# Designing an antibody Fv against a ribosomal subunit interface protein

The target, a Prevotellaceae ribosomal subunit interface protein or one domain of it: MEFKLKTNKFTATDKLVAYVEKKVAKLEKHDAVQRVELTLEVVKPETSKNKEARLNVVVAGRTIHAEKIADTFEEAVDLCVDVARRELAENKENHS

The starting Fv: VH: EVKLLESGGGLVQPGGSQKLSCAASGFTFSDYFMSWVRQAPGKGLEWIGEIDPVNLAANYTPSLKDKFIISRDNAKNTLYLQMSKVRSEDTALYYCARVDGLALDYWGQGTTLTVSS VL: DIVMTQAAFSNPVTLGTSASISCRSSKSVIQALGKTLLYWYLQKPGQSPQLLIYQLSKRASGVPDRFSSSGSGTDFTLRISRVEAEDVGVYYCAQDDGDVVTFGGGTKLEIK

Co-folded model of the target and the binder:
Amino acid sequence: MEFKLKTNKFTATDKLVAYVEKKVAKLEKHDAVQRVELTLEVVKPETSKNKEARLNVVVAGRTIHAEKIADTFEEAVDLCVDVARRELAENKENHS
Amino acid sequence: EVKLLESGGGLVQPGGSQKLSCAASGFTFSDYFMSWVRQAPGKGLEWIGEIDPVNLAANYTPSLKDKFIISRDNAKNTLYLQMSKVRSEDTALYYCARVDGLALDYWGQGTTLTVSS
Amino acid sequence: DIVMTQAAFSNPVTLGTSASISCRSSKSVIQALGKTLLYWYLQKPGQSPQLLIYQLSKRASGVPDRFSSSGSGTDFTLRISRVEAEDVGVYYCAQDDGDVVTFGGGTKLEIK
Repeated sequence: MEFKLKTNKFTATDKLVAYVEKKVAKLEKHDAVQRVELTLEVVKPETSKNKEARLNVVVAGRTIHAEKIADTFEEAVDLCVDVARRELAENKENHS
Repeated sequence: EVKLLESGGGLVQPGGSQKLSCAASGFTFSDYFMSWVRQAPGKGLEWIGEIDPVNLAANYTPSLKDKFIISRDNAKNTLYLQMSKVRSEDTALYYCARVDGLALDYWGQGTTLTVSS
Repeated sequence: DIVMTQAAFSNPVTLGTSASISCRSSKSVIQALGKTLLYWYLQKPGQSPQLLIYQLSKRASGVPDRFSSSGSGTDFTLRISRVEAEDVGVYYCAQDDGDVVTFGGGTKLEIK
């Protein structure tokens, strides 16, 4: 199991890293997951909802992708993880 | 200094309901998952569940999920545990704990719930 | 669900010698984030539990280096070198699978 966290043009606080680790651990318990990649970036425009998370969850034969923008990175990560968890549950029985 | 103070214990009748509180200070409460753990007299630790600071969703030990409701008020720095239909087996010391990453790094002193027979 | 098994009592130890406390899981402890999610907590008499070891082998703040932890898969060991009187208490192992925390039954450290 591999996890890669990339932050673009900002330094993540210890608190953000801890939140990310907690949420990603929920994905990594799924047997099918081979790799998790997460990219965090502040994007334009700059008024609000400018924290983007891009999540890739690599399983056999495919990659689950989620991309969310929110007011905080924690919220964006949570939304991405929700998408990935639902897709992992839906596809578990169809892939041996 | 991280401080966690549980309250709301005491003597309750079987079949009743109870709500426990945990007041937090010394850290930014809204940054952390929080957890409840209980310990029956002379017994070991039993994890009840945890609650996400962002989406406010709770996870529970599967056998306990229908008995407990964990909630939080980030504006008041307070964690809650709601119990229903309490039984003598629910007599325990109830701890709140802070989750940092995946560890329970600070614990309160606990509040005792005693279910009368 | 995963079960964490510990003996209720350690073999009694003489002050200044080493003690070992075993923990066994019913299935492999999940390695997430390149980390083994195994934890040790100490509950001293009359006190709340305190974190000793996180992520298999990392000591919590203020925990002396005479505490160490090792293991893999289903078998884990907490080792205390140079046991002191203040080390008396119940030691709990725990696993976290990202959703559920499971404690062992606790092992009481005894000084002879």

The site centers on the target's helical stretch from D14 to K29, rich in lysine and including Y19. Helical residues E74, E75, D78 and R85 and strand residue F3 lie alongside.

All structures and outcomes here are computer predictions, not measurements, and real binding may differ. Each step modifies the parent, the best design so far. Antibody residues are labelled by chain and numbered sequentially along it.

## Step 1: Light-chain A32Y and L33R

Q: In CDR-L1, light-chain A32 rests against target A25 and E28, while L33 contacts F3, E21 and V24 and makes a backbone hydrogen bond to E28. What do A32Y and L33R do together?

A: Predicted affinity is far lower, and the complex cannot be modelled reliably. Crowding by tyrosine or a charge beside target F3 and V24 could be responsible. The parent stays.

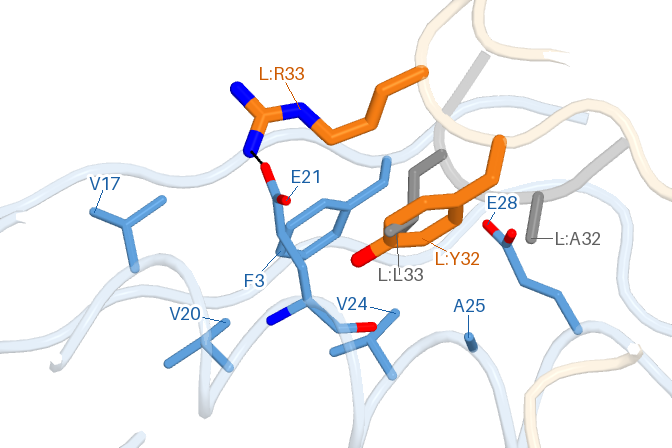
Light-chain A32Y and L33R near target F3, E21, V24, A25 and E28, with old side chains gray, new ones orange and target residues blue. The close-ups each come from a single predicted structure, whose polar contacts are dashed; the text follows the consensus of the predictions, so the two can differ.

## Step 2: Heavy-chain D100W

Q: Heavy-chain D100, in CDR-H3, only grazes target A18. What follows from D100W?

A: Predicted affinity is about the same. Tryptophan lies against target D14 and A18, but the added contact brings no clear benefit, and aspartate is retained.

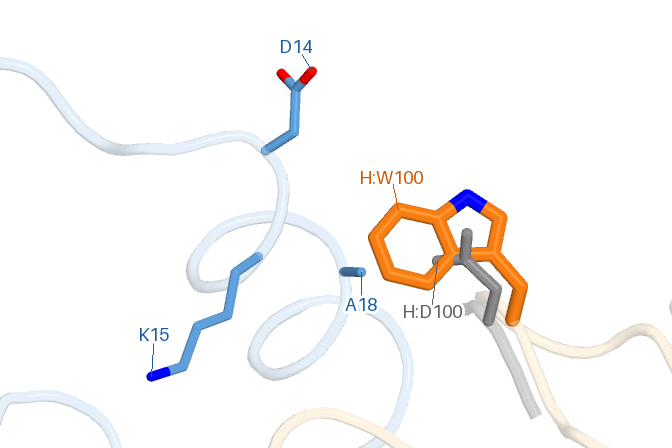
Heavy-chain D100W with target D14, K15 and A18.

## Step 3: Heavy-chain G101F and light-chain D97L

Q: Heavy-chain G101 (CDR-H3) brushes target A18 and K22, and light-chain D97 (CDR-L3) brushes A25 and K29. How do G101F and D97L fare?

A: The pair is computed to be strongly unfavorable and is dropped. With no dependable binding arrangement, the loss cannot be assigned to either substitution.

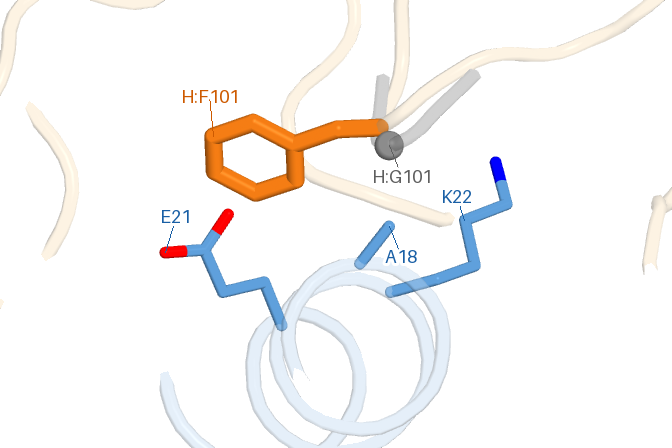
Heavy-chain G101F, overlaid on the parent's pose, with target A18, E21 and K22.

## Step 4: Light-chain I30S

Q: Light-chain I30, in CDR-L1, leans on target K29. What happens with the smaller, polar side chain of I30S?

A: Predicted affinity is higher, and this becomes the parent. Serine makes no lasting target contact, and light-chain A32 loses target E28, so contacts do not explain the gain. Serine may simply suit these charged surroundings better.

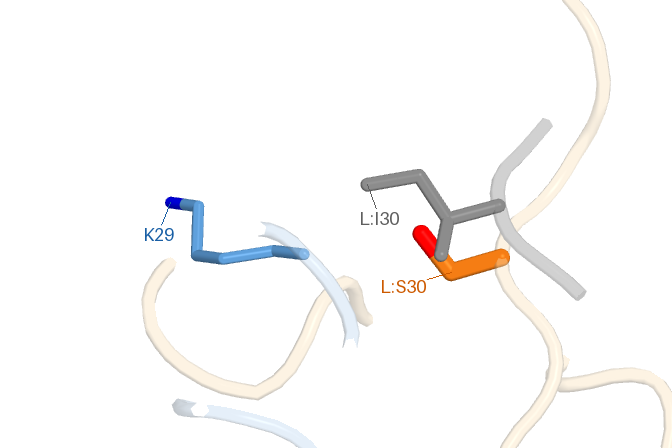
Light-chain I30S with target K29.

## Step 5: Heavy-chain D100G

Q: Heavy-chain D100 still just reaches target A18. What if D100G removes its side chain?

A: Predicted affinity is much lower, so the parent stands. Glycine has no persistent target contact. Since tryptophan is tolerated here, the likely problem is a more flexible CDR-H3 rather than the missing charge.

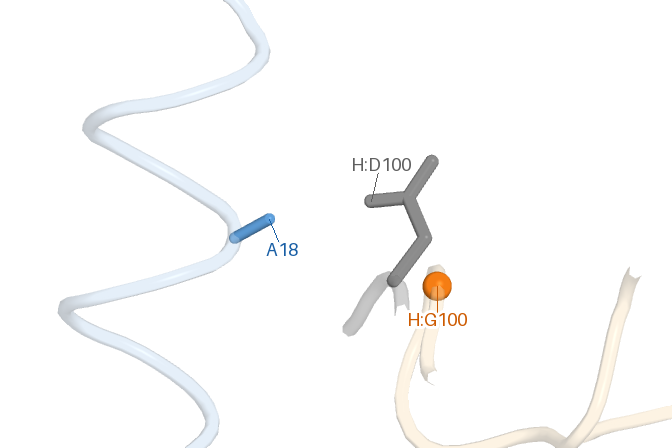
Heavy-chain D100G with target A18.

## Step 6: Heavy-chain D52S and G101L

Q: Heavy-chain D52, in CDR-H2, hydrogen-bonds to target Y19 and forms a salt bridge with K23, though it sits near the like-charged D78. Heavy-chain G101 skims target A18. What do D52S and G101L do?

A: They are computed to be very unfavorable, with no trustworthy model of the complex. Serine cannot form the salt bridge, a plausible cost, but leucine's share is unknown. Neither is kept.

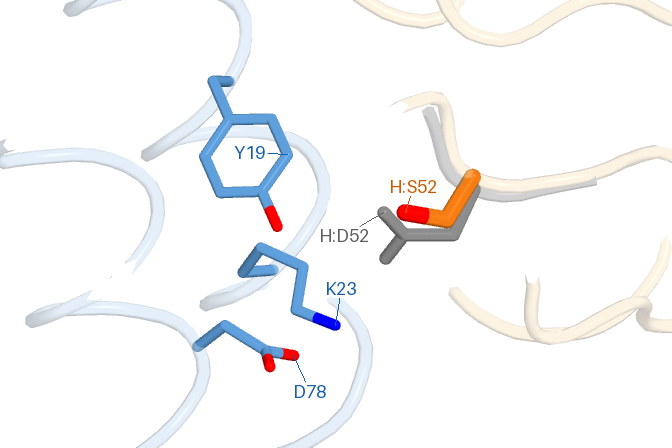
Heavy-chain D52S, overlaid on the parent's pose, with target Y19, K23 and D78.

## Step 7: Light-chain L33M and D97N

Q: Light-chain L33 sits against target F3, E21 and V24, and light-chain D97 is at the fringe of A25 and K29. What comes of L33M with D97N?

A: Predicted affinity is lower, and the parent remains. Methionine keeps target F3 and E21 but loses V24, while asparagine retains the faint contacts without the charge. Either difference could matter.

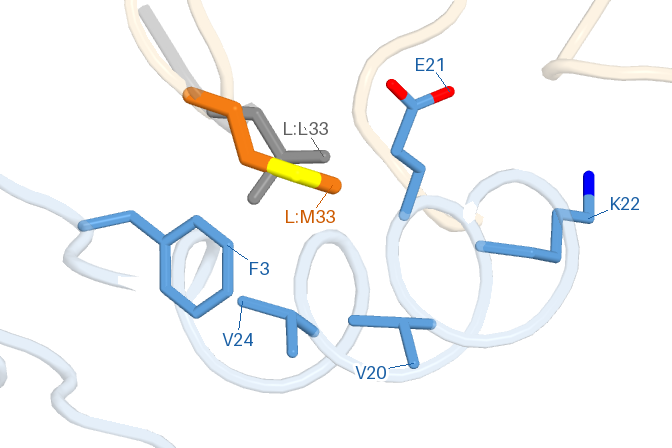
Light-chain L33M with target F3, E21 and V24.

## Step 8: Light-chain G98L

Q: Light-chain G98, in CDR-L3, hydrogen-bonds to target K26 through its backbone. What is the effect of G98L?

A: It is computed to be unfavorable and is set aside. Leucine keeps that bond and adds contact with target A25 and K29, while heavy-chain Y32 and V54 reach K15 and E74. However, heavy-chain E50 loses its salt bridge to target K26, and light-chain A32 leaves A25. The bulk probably shifts the fit.

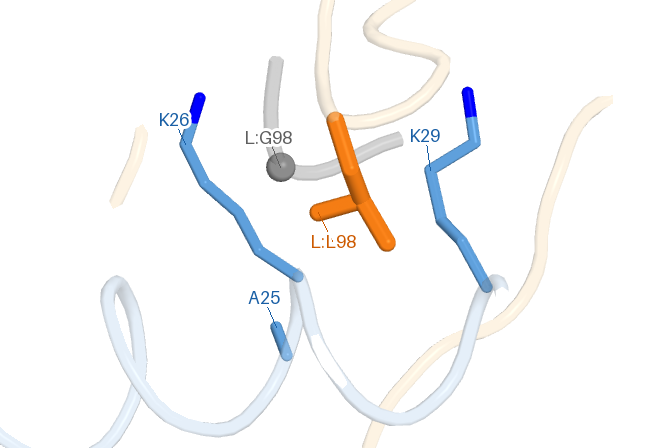
Light-chain G98L with target A25, K26 and K29.

## Step 9: Heavy-chain L102K and light-chain L33F

Q: Heavy-chain L102, in CDR-H3, lies along target K22, and light-chain L33 meets F3, E21 and V24. How do L102K and L33F perform?

A: Predicted affinity is far lower, and the placement of the Fv becomes uncertain. A lysine beside target K22 could be repelled, though the pairing does not isolate that effect. The parent is unchanged.

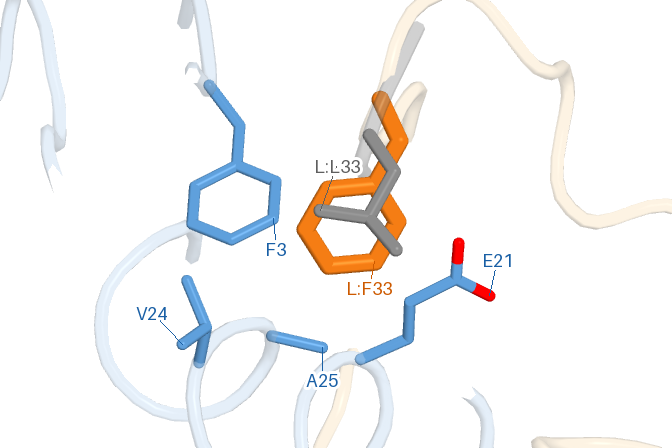
Light-chain L33F with target F3, E21, V24 and A25.

## Step 10: Heavy-chain E50W

Q: Heavy-chain E50, in CDR-H2, forms salt bridges with target K22 and K26. What does E50W do?

A: This substitution is computed to be highly unfavorable, and no convincing complex emerges. Tryptophan probably crowds the lysines while leaving their charges unmatched. Glutamate stays.

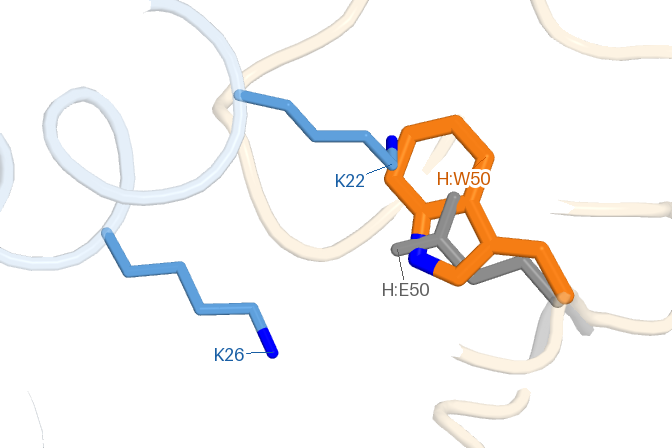
Heavy-chain E50W with target K22 and K26.

## Step 11: Light-chain D97G

Q: Light-chain D97 has only glancing contact with target A25 and K29. What happens with D97G?

A: Predicted affinity is much lower, so aspartate is kept. Glycine's contacts are similar, but nearby light-chain D99 loses its salt bridge to target K26. D97 may hold CDR-L3 in a shape that positions D99.

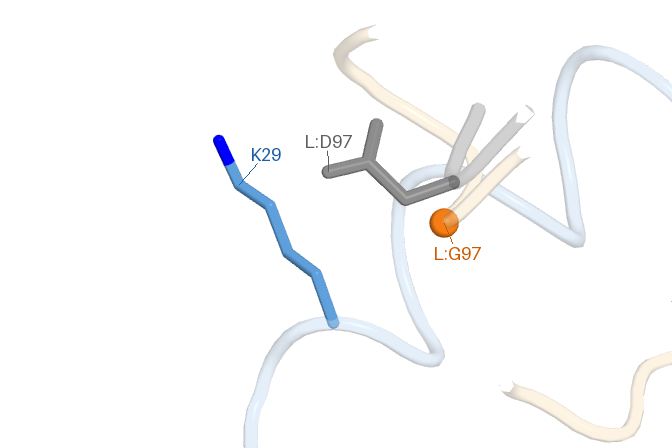
Light-chain D97G with target K29.

## Step 12: Heavy-chain G101H and light-chain L33F

Q: Heavy-chain G101 lightly contacts target A18, and light-chain L33 covers F3, E21 and V24. What results from G101H with L33F?

A: The pair is computed to be favorable and gives the new parent. Phenylalanine keeps leucine's partners and adds target A25, which light-chain A32 gives up; histidine has no consistent contact. Heavy-chain D52 and V54 gain packing with target Y19 and E74, and light-chain S30 with E28.

The phenylalanine ring may cover the nonpolar patch better, but neither substitution is isolated. Its presence here does point to heavy-chain L102K as the likelier problem in step 9.

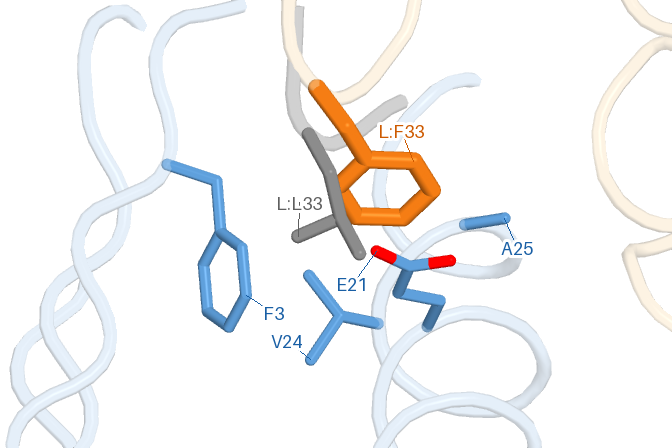
Light-chain L33F with target F3, E21, V24 and A25.

## Step 13: Heavy-chain D52S

Q: Heavy-chain D52 now rests against target Y19 as well as bonding to it and K23, still close to D78. What does D52S do alone?

A: Predicted affinity is far lower, and the parent holds. Serine scarcely reaches target Y19, and both bonds disappear. Heavy-chain F33 and N55 lose packing with target K26 and D78, and light-chain S30 with E28, although heavy-chain D31 and H101 gain K15 and A18. Aspartate's bonds apparently outweigh any repulsion from target D78.

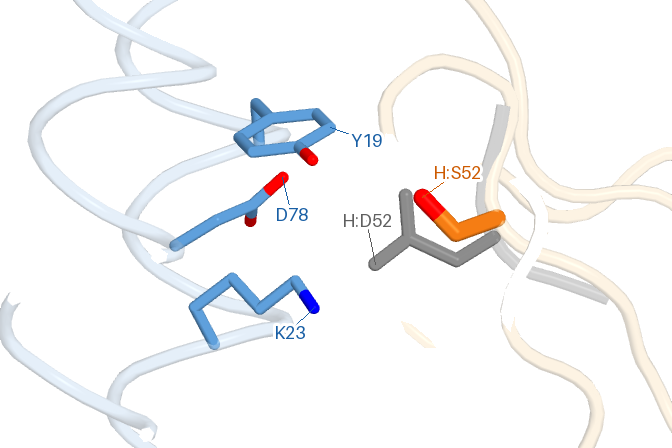
Heavy-chain D52S with target Y19, K23 and D78.

## Step 14: Heavy-chain D31N and light-chain D97L

Q: Heavy-chain D31, in CDR-H1, forms a salt bridge with target K15, while light-chain D97 grazes A25, E28 and K29. How do D31N and D97L fare?

A: Together they are computed to be strongly unfavorable and are discarded. Asparagine touches target K15 without the charge pairing, and leucine only brushes A25. Light-chain D99 trades its salt bridge to target K26 for simple contact, and heavy-chain F33 loses K26. Either substitution could contribute.

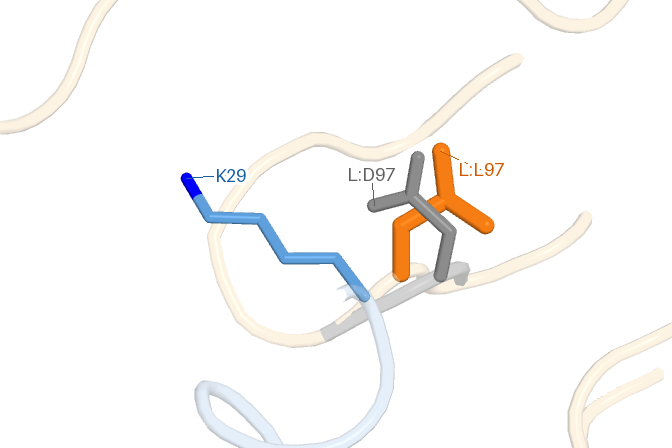
Light-chain D97L with target K29.

## Step 15: Heavy-chain N59T

Q: Heavy-chain N59, in CDR-H2, is just within reach of target K26. What follows from N59T?

A: Predicted affinity is essentially unchanged, and the parent stays. Threonine makes the same faint contact, and heavy-chain D31 gains packing with target K15. This peripheral position seems to accept either small polar residue.

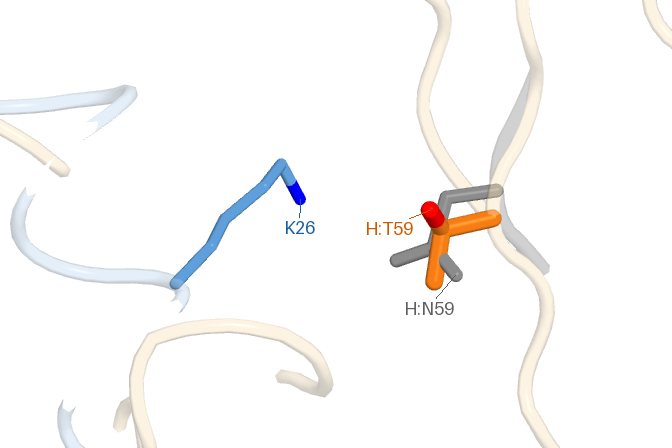
Heavy-chain N59T with target K26.

## Step 16: Light-chain D97E

Q: Light-chain D97 skirts target A25, E28 and K29. What happens when D97E lengthens the side chain and keeps its charge?

A: Predicted affinity is lower, so aspartate remains. Glutamate grazes target A25 and K29, and light-chain G98 gains a backbone hydrogen bond to K22. Yet light-chain D99 again touches target K26 without the salt bridge. Length, and not just charge, appears to matter at position 97.

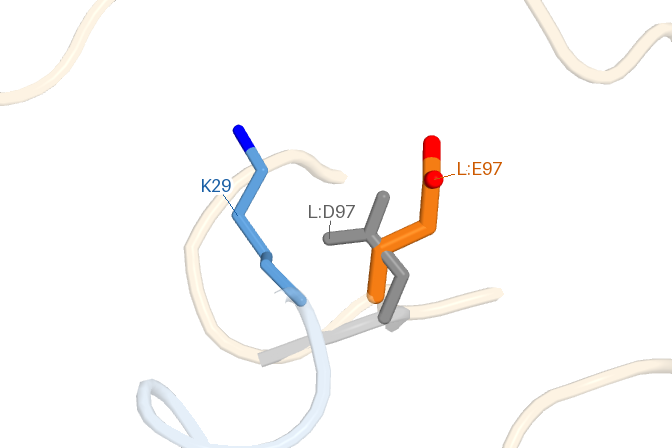
Light-chain D97E with target K29.

## Step 17: Heavy-chain V99L

Q: Heavy-chain V99, in CDR-H3, makes marginal contact with target K22. What does V99L do?

A: It is computed to be favorable and is carried forward. Leucine settles against target K22, probably because it reaches further along the lysine's nonpolar stem. Heavy-chain D31 and H101 gain packing with target K15 and A18. The gain comes despite heavy-chain D100 approaching the like-charged target D14 and light-chain S30 leaving E28.

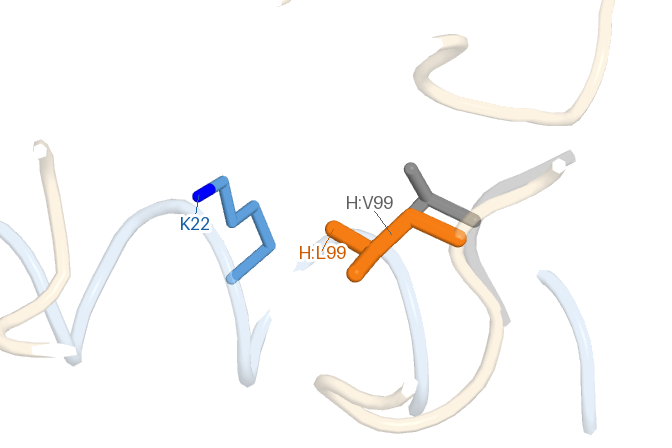
Heavy-chain V99L with target K22.

## Step 18: Heavy-chain D52N and light-chain D97G

Q: Heavy-chain D52 bonds to target Y19 and K23 near D78, and light-chain D97 brushes A25 and K29. What comes of D52N with D97G?

A: Predicted affinity is much lower, and neither is kept. Asparagine preserves the interactions with target Y19 but not the K23 salt bridge; glycine grazes A25, K26 and K29. Light-chain D99 gains packing with target K26, but heavy-chain E50 loses its K26 salt bridge and heavy-chain F33 loses K23 and K26. D97G is already costly alone, so D52N's share is unclear.

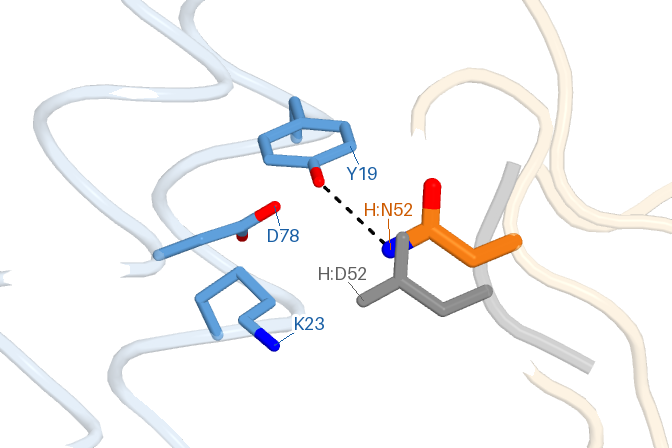
Heavy-chain D52N with target Y19, K23 and D78.

## The final design

The best design comes from step 17 and carries heavy-chain V99L and G101H with light-chain I30S and L33F. Its predicted affinity is far higher than the starting design's, and its interface is modelled with confidence.

Its sequence: VH: EVKLLESGGGLVQPGGSQKLSCAASGFTFSDYFMSWVRQAPGKGLEWIGEIDPVNLAANYTPSLKDKFIISRDNAKNTLYLQMSKVRSEDTALYYCARLDHLALDYWGQGTTLTVSS VL: DIVMTQAAFSNPVTLGTSASISCRSSKSVSQAFGKTLLYWYLQKPGQSPQLLIYQLSKRASGVPDRFSSSGSGTDFTLRISRVEAEDVGVYYCAQDDGDVVTFGGGTKLEIK

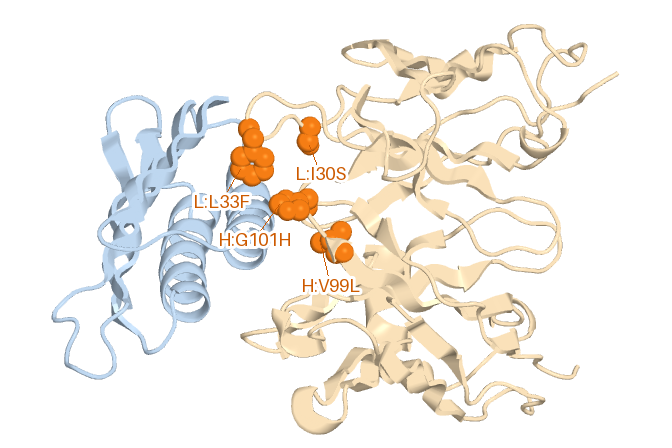
The final complex, with the target pale blue, the binder pale orange and side chains that differ from the start as orange spheres.

## What this target wants from a binder

The predictions favor acidic side chains facing the target's basic residues. Heavy-chain E50 pairs with target K22 and K26, heavy-chain D52 with K23, and light-chain D99 with K26, K29 and R85. Light-chain D97 and G98 appear to support this network, the glycine through backbone hydrogen bonds to target K22 and K26.

They also favor nonpolar packing around those charges. Heavy-chain F33, P53 and V54 surround target Y19, and heavy-chain L99 and L102 lie against K22. Light-chain F33 covers target F3, E21 and V24.

Polar residues suit the edges. Light-chain position 30 prefers serine to isoleucine, and heavy-chain N55 hydrogen-bonds to target D78. In the final model, heavy-chain H101 hydrogen-bonds to target D14 and E21, though its separate contribution is untested.

The predictions argue against removing the acids at heavy-chain 50 and 52, replacing light-chain D97, putting glycine at heavy-chain 100 or adding bulk at light-chain 98. Positive charges at heavy-chain 102 and light-chain 33 are suspect, but were tried only in pairs. Extra contact is not enough by itself, especially when it costs a salt bridge to target K26.